The binder covers a mostly β-strand surface of its target, a bacterial nuclear transport factor 2 family protein. The site includes an exposed strand edge, a hydrophobic pocket, and neighbouring loops and helix.

Target sequence: MDPSNQGVKPKLDGLITEFFRAVSFETGGVPPYETIRDLFIERALLIKNVGTTPEISSVDEFIRPREALVRSGTLARFHEAEVSESTLIFGNVAHRFSAYTKSGTSSGIAFEARGMITTQFINTPAGWKMSAMA

Starting minibinder, 68 residues: QEYEIVAETEEELRARLLEFLDSLDDDDEEESEEEREIAERLAAALAMLYDDFFGNAGEEIRLRFKRQ

Backbone model:
Amino acid sequence: MDPSNQGVKPKLDGLITEFFRAVSFETGGVPPYETIRDLFIERALLIKNVGTTPEISSVDEFIRPREALVRSGTLARFHEAEVSESTLIFGNVAHRFSAYTKSGTSSGIAFEARGMITTQFINTPAGWKMSAMA
Amino acid sequence: QEYEIVAETEEELRARLLEFLDSLDDDDEEESEEEREIAERLAAALAMLYDDFFGNAGEEIRLRFKRQ
């Protein structure tokens, strides 16, 4: 195996798989939201831009409200998974465009939907990390 | 009884939810309070559904719930 081709794609796949695993949980469980921090650089941006005004969050600002919903029992089950993707790698940066599914139960109502996420990655001395997700 | 609401956009989903709530029209105090509680639960679920990076037009959105 050529060391210059160390399989960057599988590392990026792993980051995405771990992100979706960390937000997913079964009824009665507690998702390990704090493990999400290790997937991102410290100053990473999580962006929700589905309305007219973008909502830009830090990793902690993304995690904290979800912890509250799980703790209160409002969010009783949640699953997200990637179903397809396109990934471009250039040196120490990469971009990924993903189709994903979302399902769960909130306040006794089961919901299901599909969406798209874009993810930016950078290679750091600690390895590949996500720098933005939208 | 179990209900299912399917839509492709947030606008369509809201319209179908309003139609559903209208279809529950009643003159009974208990049914009116039950309908209000269902509406509040649906609003909370909708907020959770759109709390994330959801922004994909043309994909199915599905809510399933029981009246009680």

At the start, the binder's second helix lies against target Ile109 and Phe111, its second strand pairs with target Ala110 and Glu112, and the loop between them reaches into the pocket. Every structure and outcome here is a computed prediction, plausible but not verified by measurement.

In round 1, D52M/G58P is expected to improve binding greatly, and both replacements are kept. Binder Asp52, at the end of the second helix, forms a salt bridge with target Arg66 but sits near the like charge of target Glu80. Methionine gives up the bridge and packs against Glu80 instead. In the binder's loop, Pro58 only grazes the target, while Phe54 gains a backbone hydrogen bond with target Asn49. Relief of repulsion and a stiffer loop may both contribute.

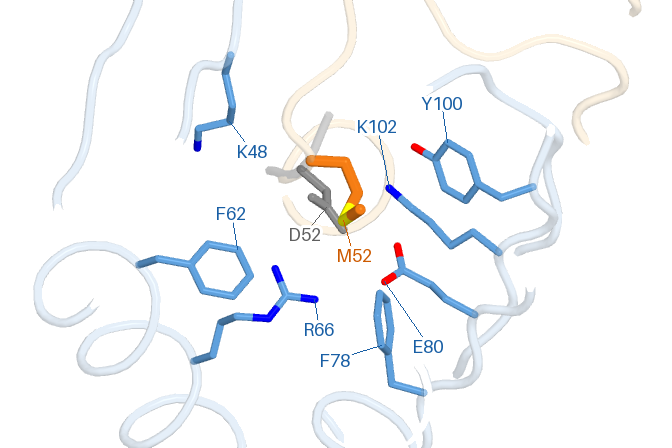
D52M near target Arg66 and Glu80, with the old side chain gray, the new one orange and target residues blue. These views use one predicted model apiece and draw its polar contacts as dashes; the discussion ignores those that don't recur across predictions.

In round 2, the predicted outcome of R41S/L49D/F54L/A57Y is a large loss of binding. The variant has no reliable placement, so only the old contacts offer clues: binder Arg41 hydrogen-bonds to target Ser107, binder Leu49 touches target Ala113, and binder Phe54 rests on target Val50 and Tyr100. Putting a charge in place of the leucine is one plausible cause.

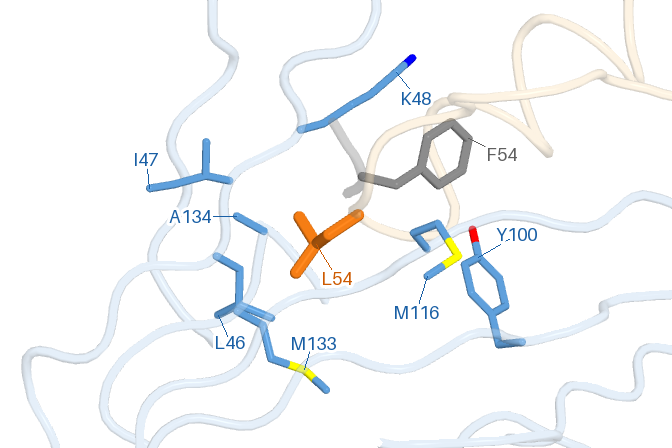
F54L among target Ile47, Lys48 and Tyr100.

With F54I/A57E introduced in round 3, modelled affinity holds steady, and the pair is set aside. The binder shifts, and its residue 54 moves from target Val50 and Tyr100 into the pocket of Phe62, Ile117, Met133 and Ala134. Binder Glu57 leans on target Val50, but a hydrogen bond to target Lys102 is lost. The gains and losses seem to cancel.

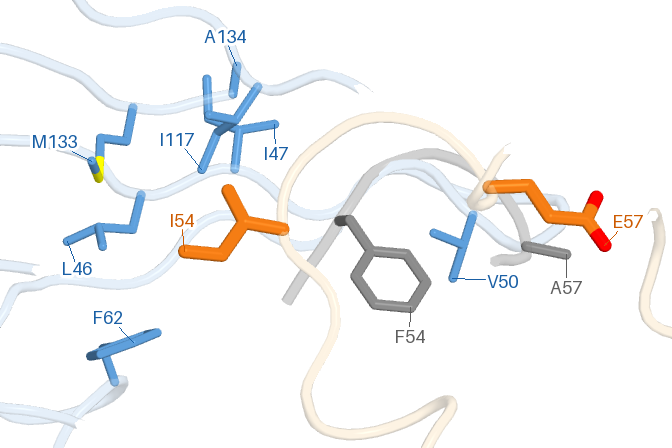
F54I/A57E by target Val50, Phe62 and Ile117, with the old binder laid onto the new pose.

In the D51Q/F53E variant of round 4, binding is predicted to be weaker than in the best design so far. Binder Phe53 fills the hydrophobic pocket, whereas glutamate turns to target Tyr100 and Lys102. Binder Gln51 touches target Pro65 in place of the aspartate's salt bridge with target Arg66. The new polar contacts apparently do not repay these losses.

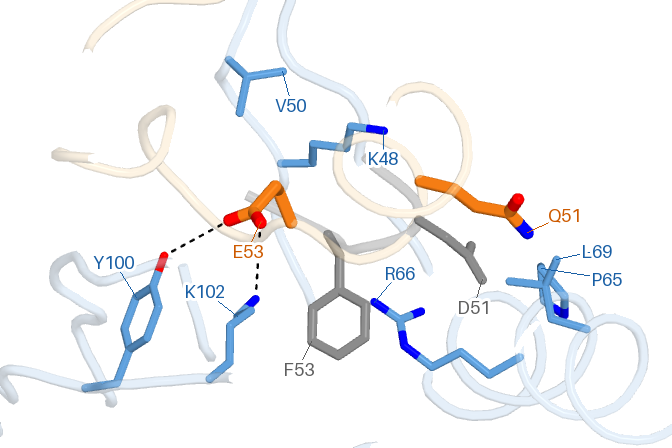
D51Q/F53E by target Pro65, Arg66, Tyr100 and Lys102, with the old binder laid onto the new pose.

Computed affinity after M48D/I61H, in round 5, stands far below that of the best design so far. No dependable bound structure emerges. Binder Met48 normally nestles among target Leu75, Phe78 and Phe111, where a carboxylate would shed water with little in return. That is the likelier problem, although binder Ile61, with little target contact, could help shape its strand.

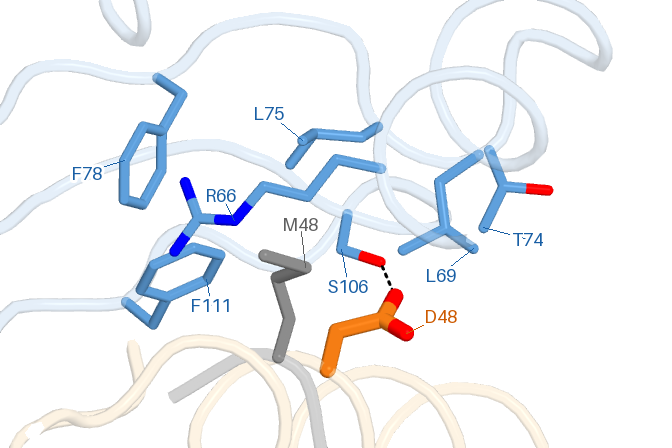
M48D facing target Leu75, Phe78 and Phe111.

In round 6, the predicted affinity of the A45S/I61T variant, set against the best design so far, comes out far behind. Again the binder cannot be placed with confidence. Its Ala45 sits against target Ile109, where a hydroxyl may be unwelcome, and serine also favors a helix less. The light contacts of binder Ala45 and Ile61 do not by themselves explain so large a loss.

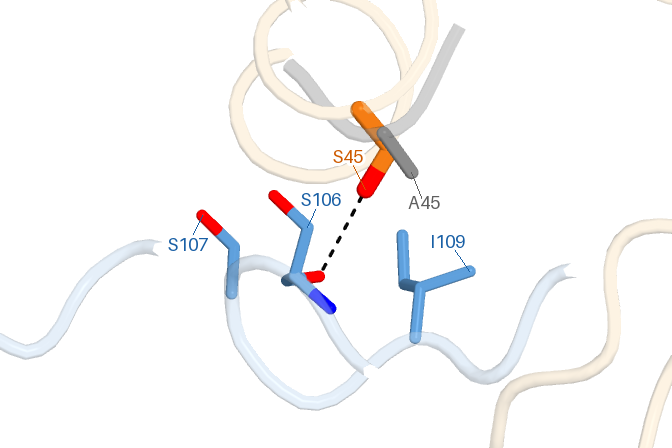
A45S beside target Ser106, Ser107 and Ile109.

In round 7, E10F/F53Q is expected to improve binding greatly, and both replacements carry forward. Position 10, in the binder's first helix, goes from no lasting contact to packing against target Val50. Binder Gln53 leaves the pocket and hydrogen-bonds to target Tyr100 and Lys102. In the shifted pose, binder Phe54 occupies the pocket, and binder Asp51 loses its bridge to target Arg66. Glutamate reaches the same polar partners in round 4, so the difference may lie in the neutral amide, the accompanying replacements, or both.

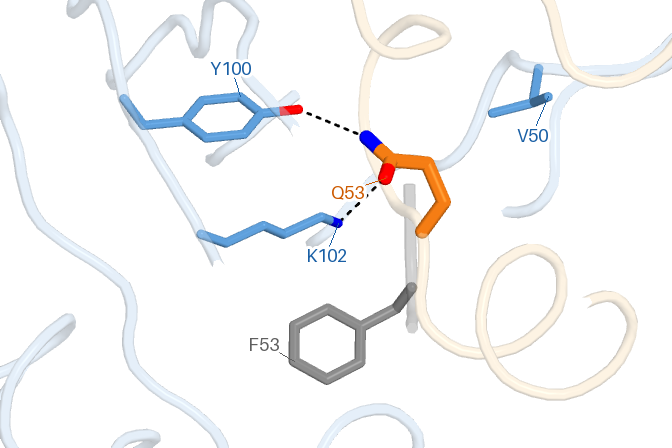
F53Q by target Val50, Tyr100 and Lys102, with the old binder laid onto the new pose.

The modelled outcome of A45V/M52D, in round 8, is a loss of binding. Binder Val45 adds contact with target Ser106. Binder Met52 by now lies against target Arg66, Leu69, Leu75 and Phe78, and aspartate trades that packing for polar contacts with target Arg66 and Lys102. Together with round 1, this suggests that a flexible nonpolar side chain is worth more here than a salt bridge.

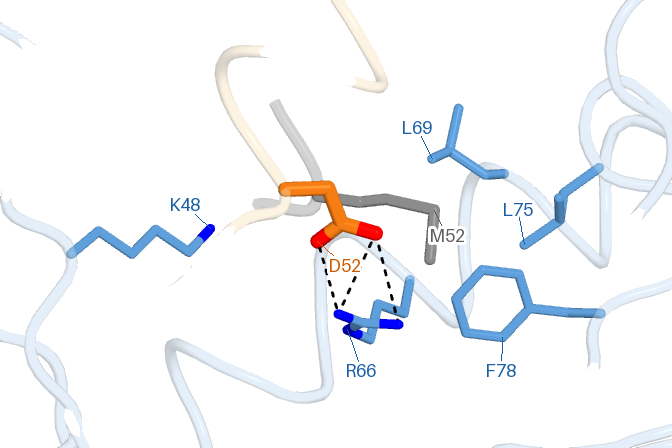
M52D among target Arg66, Leu69, Leu75 and Phe78.

With L49W/Y50E introduced in round 9's place after the next round, nothing changes yet; round 9 itself introduces L42D/R64P, and predicted affinity falls steeply. The complex has no trustworthy pose. Binder Leu42 covers target Ile109, a poor neighbour for aspartate. Binder Arg64 pairs its backbone with target Ala110 and bridges to target Glu112, whereas proline has neither a backbone NH nor a charge. Either replacement could be responsible.

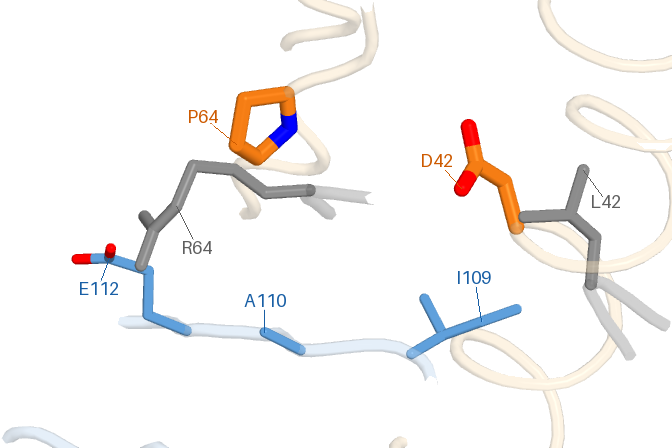
L42D/R64P by target Ile109, Ala110 and Glu112.

In the L49W/Y50E variant of round 10, computed binding is weaker than in the best design so far. Binder Trp49 keeps the leucine's contact with target Phe111 and spreads to target Leu75, Phe78, Gly104 and Thr105. Binder Glu50, however, loses the tyrosine's packing against target Lys48 and Val50, and binder Phe10 and Arg41 lose packing too. The missing tyrosine ring or the tryptophan's bulk may outweigh the added contacts.

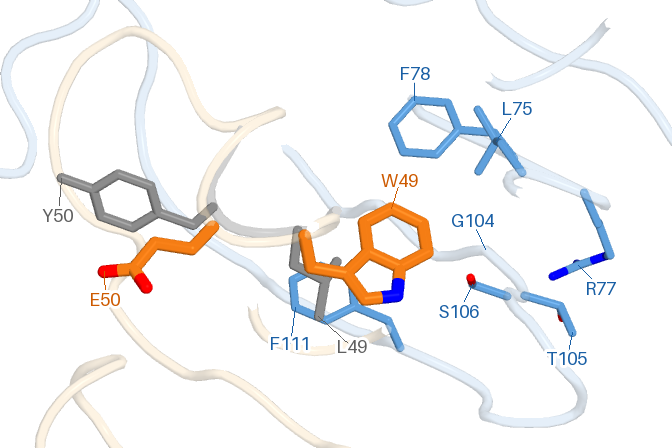
L49W/Y50E with target Leu75, Phe78 and Phe111.

In round 11, predicted affinity after A45V/F54I/N56G/A57E stands above that of the best design so far, and all four are kept. Binder Val45 reaches target Ser106 as well as Ile109, and binder Ile54 takes over the pocket, against target Leu46, Phe62, Ile117 and Met133. Binder Gly56 and Glu57 only brush the target. No single replacement can be credited, but valine's presence here points to M52D as the liability in round 8.

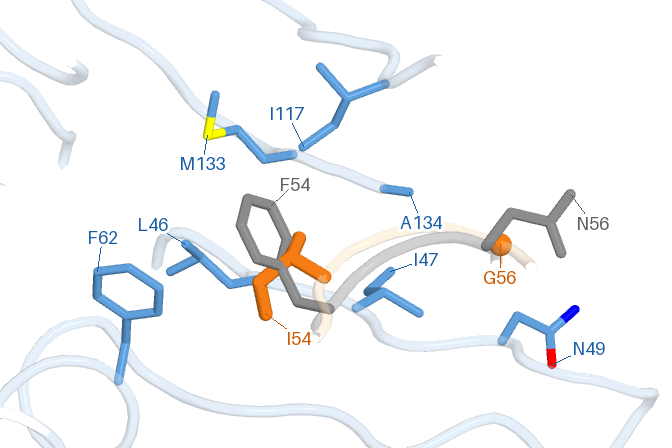
F54I/N56G by target Leu46, Asn49, Phe62 and Met133.

The modelled affinity of the I54L/E60Y variant, in round 12, comes out even with the best design so far, which stays unchanged. Binder Leu54 remains in the pocket, suggesting that several hydrophobic shapes fit. Binder Tyr60 keeps the backbone hydrogen bond with target Arg114. Salt bridges to target Arg114 and Glu112 disappear, so they seem dispensable, unless the tyrosine's packing compensates.

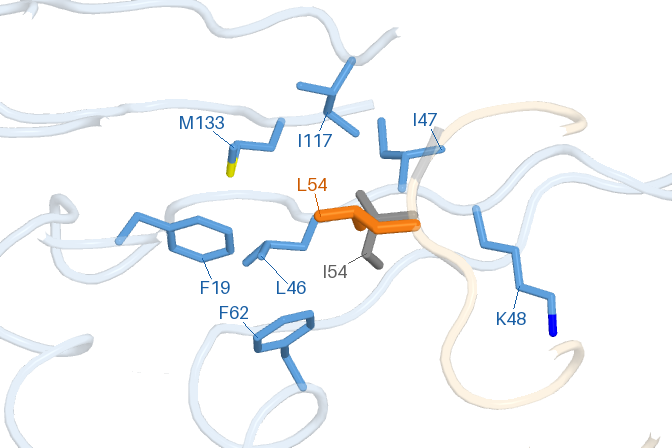
I54L among target Leu46, Ile47, Ile117 and Met133.

In round 13, Y50F/D51N is expected to leave binding as it is, and is not adopted. Binder Phe50 loses the hydrogen bond to target Glu55 but still rests on target Lys48 and Val50, so the ring probably matters more than the hydroxyl. Binder residue 51 hardly meets the target in either form.

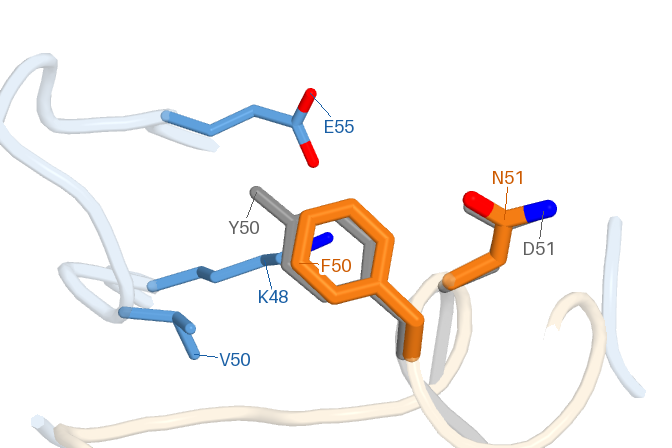
Y50F/D51N beside target Lys48, Val50 and Glu55.

The predicted outcome of I61M/R64L, in round 14, is no real change in binding, and neither is kept. Binder residue 61 stays peripheral. Binder Leu64 drops the salt bridge with target Glu112 yet preserves the backbone hydrogen bond with target Ala110. Strand pairing appears to count for more than charge at this position.

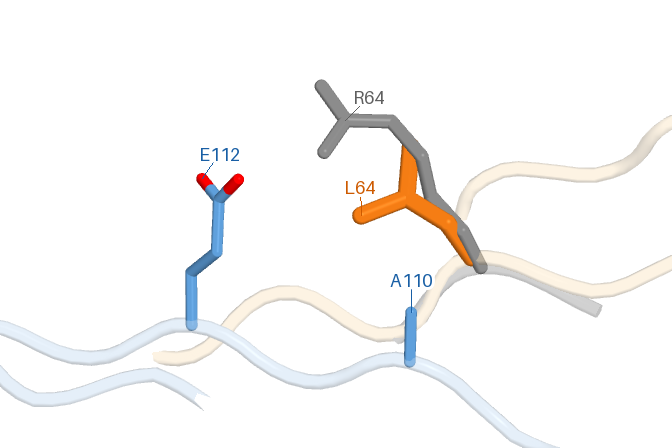
R64L opposite target Ala110 and Glu112.

With G55K/E57Y/E60W/I61Y introduced in round 15, computed affinity falls sharply. Binder Gly55 makes backbone hydrogen bonds with target Ile47 and Asn49. Lysine loses these and enters the pocket, bridging to target Glu80 but approaching the positive target residues Arg66 and Lys102. The three new aromatic side chains all find contacts, so the disturbed loop is the leading suspect.

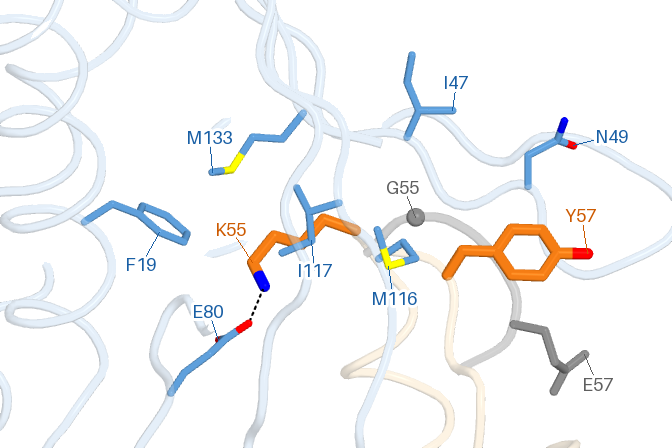
G55K/E57Y with target Ile47, Asn49, Glu80 and Met116.

In round 16, expected affinity after E57F/E59W stands far below that of the best design so far. Binder Phe57 settles on target Val50. Binder Trp59 keeps its backbone bond with target Arg114 and adds contact with target Met116, but loses the salt bridge to Arg114. That bridge also disappears in round 12 without harm, so the contacts leave this result unexplained.

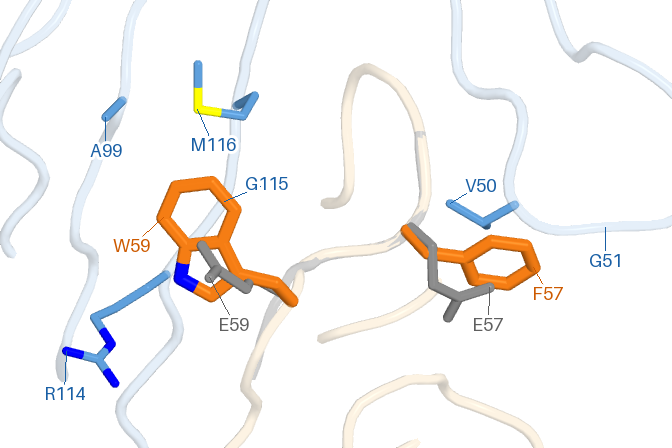
E57F/E59W by target Val50, Arg114 and Met116.

The predicted affinity of the L42S/L49P variant, in round 17, comes out far behind the best design so far. The binder's two leucines lie against target Ile109 and Phe111 respectively, and neither replacement keeps a steady contact. Proline probably also distorts the second helix.

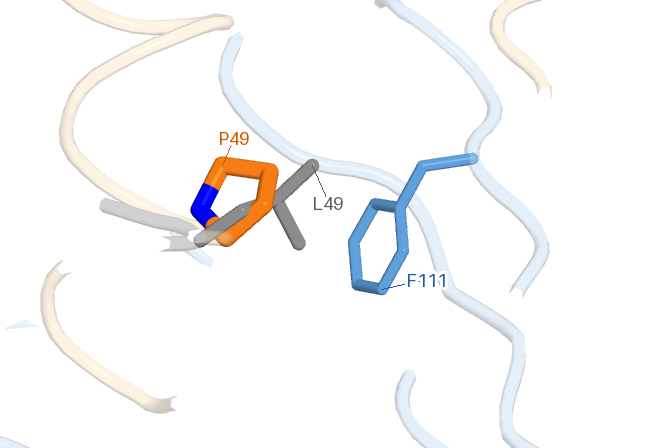
L49P next to target Phe111.

In round 18, R41Q/R62M/L63H/R64K is expected to weaken binding greatly. The backbone bonds at binder positions 62 and 64 survive, but their salt bridges to target Glu112 do not. Binder His63 loses the leucine's contact with target Phe111, and binder Gln41 loses the hydrogen bond to target Ser107. Backbone pairing alone seems insufficient when so much side-chain support goes at once.

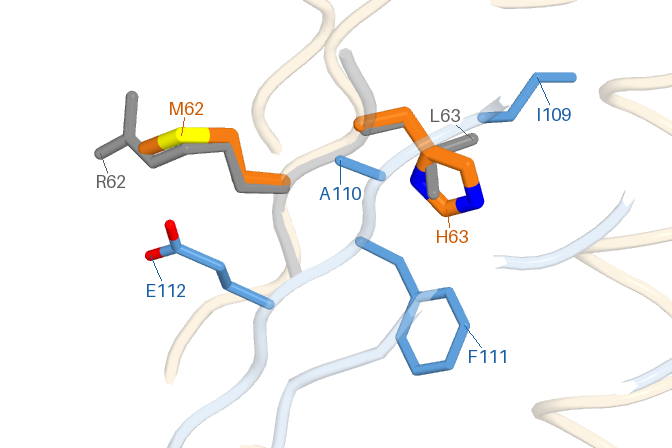
R62M/L63H along target Ile109, Phe111 and Glu112.

In round 19, the modelled outcome of L49I/M52Y/Q53D/I61R is a large loss of binding. No convincing pose is found. The replacements disturb binder Leu49 on target Phe111, binder Met52 by target Leu69 and Phe78, and binder Gln53 at target Tyr100 and Lys102. Tyrosine may be too bulky and aspartate too short, but the four effects cannot be separated.

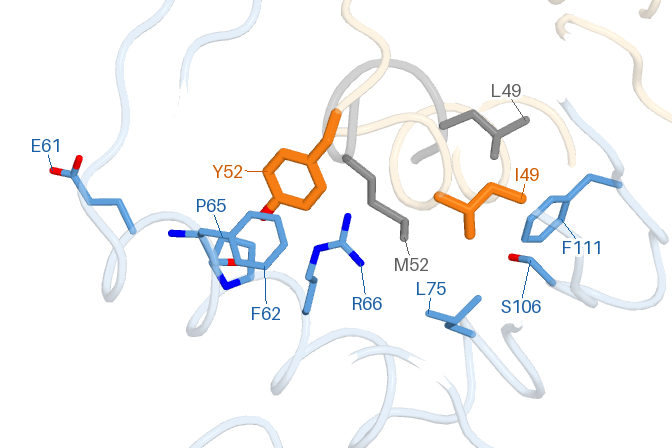
L49I/M52Y by target Arg66, Leu75 and Phe111, with the variant laid onto the earlier design's pose.

The best design overall is that of round 11, carrying E10F/A45V/D52M/F53Q/F54I/N56G/A57E/G58P. It is predicted to bind far better than the start, with a confidently modelled interface.

Final sequence: QEYEIVAETFEELRARLLEFLDSLDDDDEEESEEEREIAERLAAVLAMLYDMQIGGEPEEIRLRFKRQ

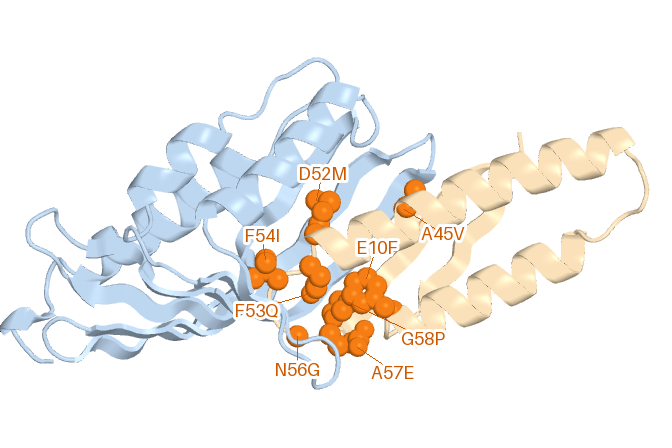
The final complex, with the target pale blue, the binder pale orange and side chains that differ from the start as orange spheres.

The predictions favor a nonpolar helix face, with binder Leu42, Val45, Met48, Leu49 and Met52 covering the target from Ile109 and Phe111 to Leu69, Leu75 and Phe78. Aromatic rings at binder positions 10 and 50 suit target Val50. In the binder's loop, they favor glutamine at 53 for target Tyr100 and Lys102, a hydrophobic side chain at 54 for the pocket, and glycine at 55 for backbone bonding. The binder's second strand should pair with target Ala110, Glu112 and Arg114, with binder Leu63 against target Ile109 and Phe111.

Individual salt bridges and the hydroxyl of binder Tyr50 appear negotiable. Although the evidence comes from combined replacements, the predictions argue against polar or charged residues on the helix's nonpolar face, proline within the contacting helix or strand, and bulky replacements at binder positions 55, 57 and 59.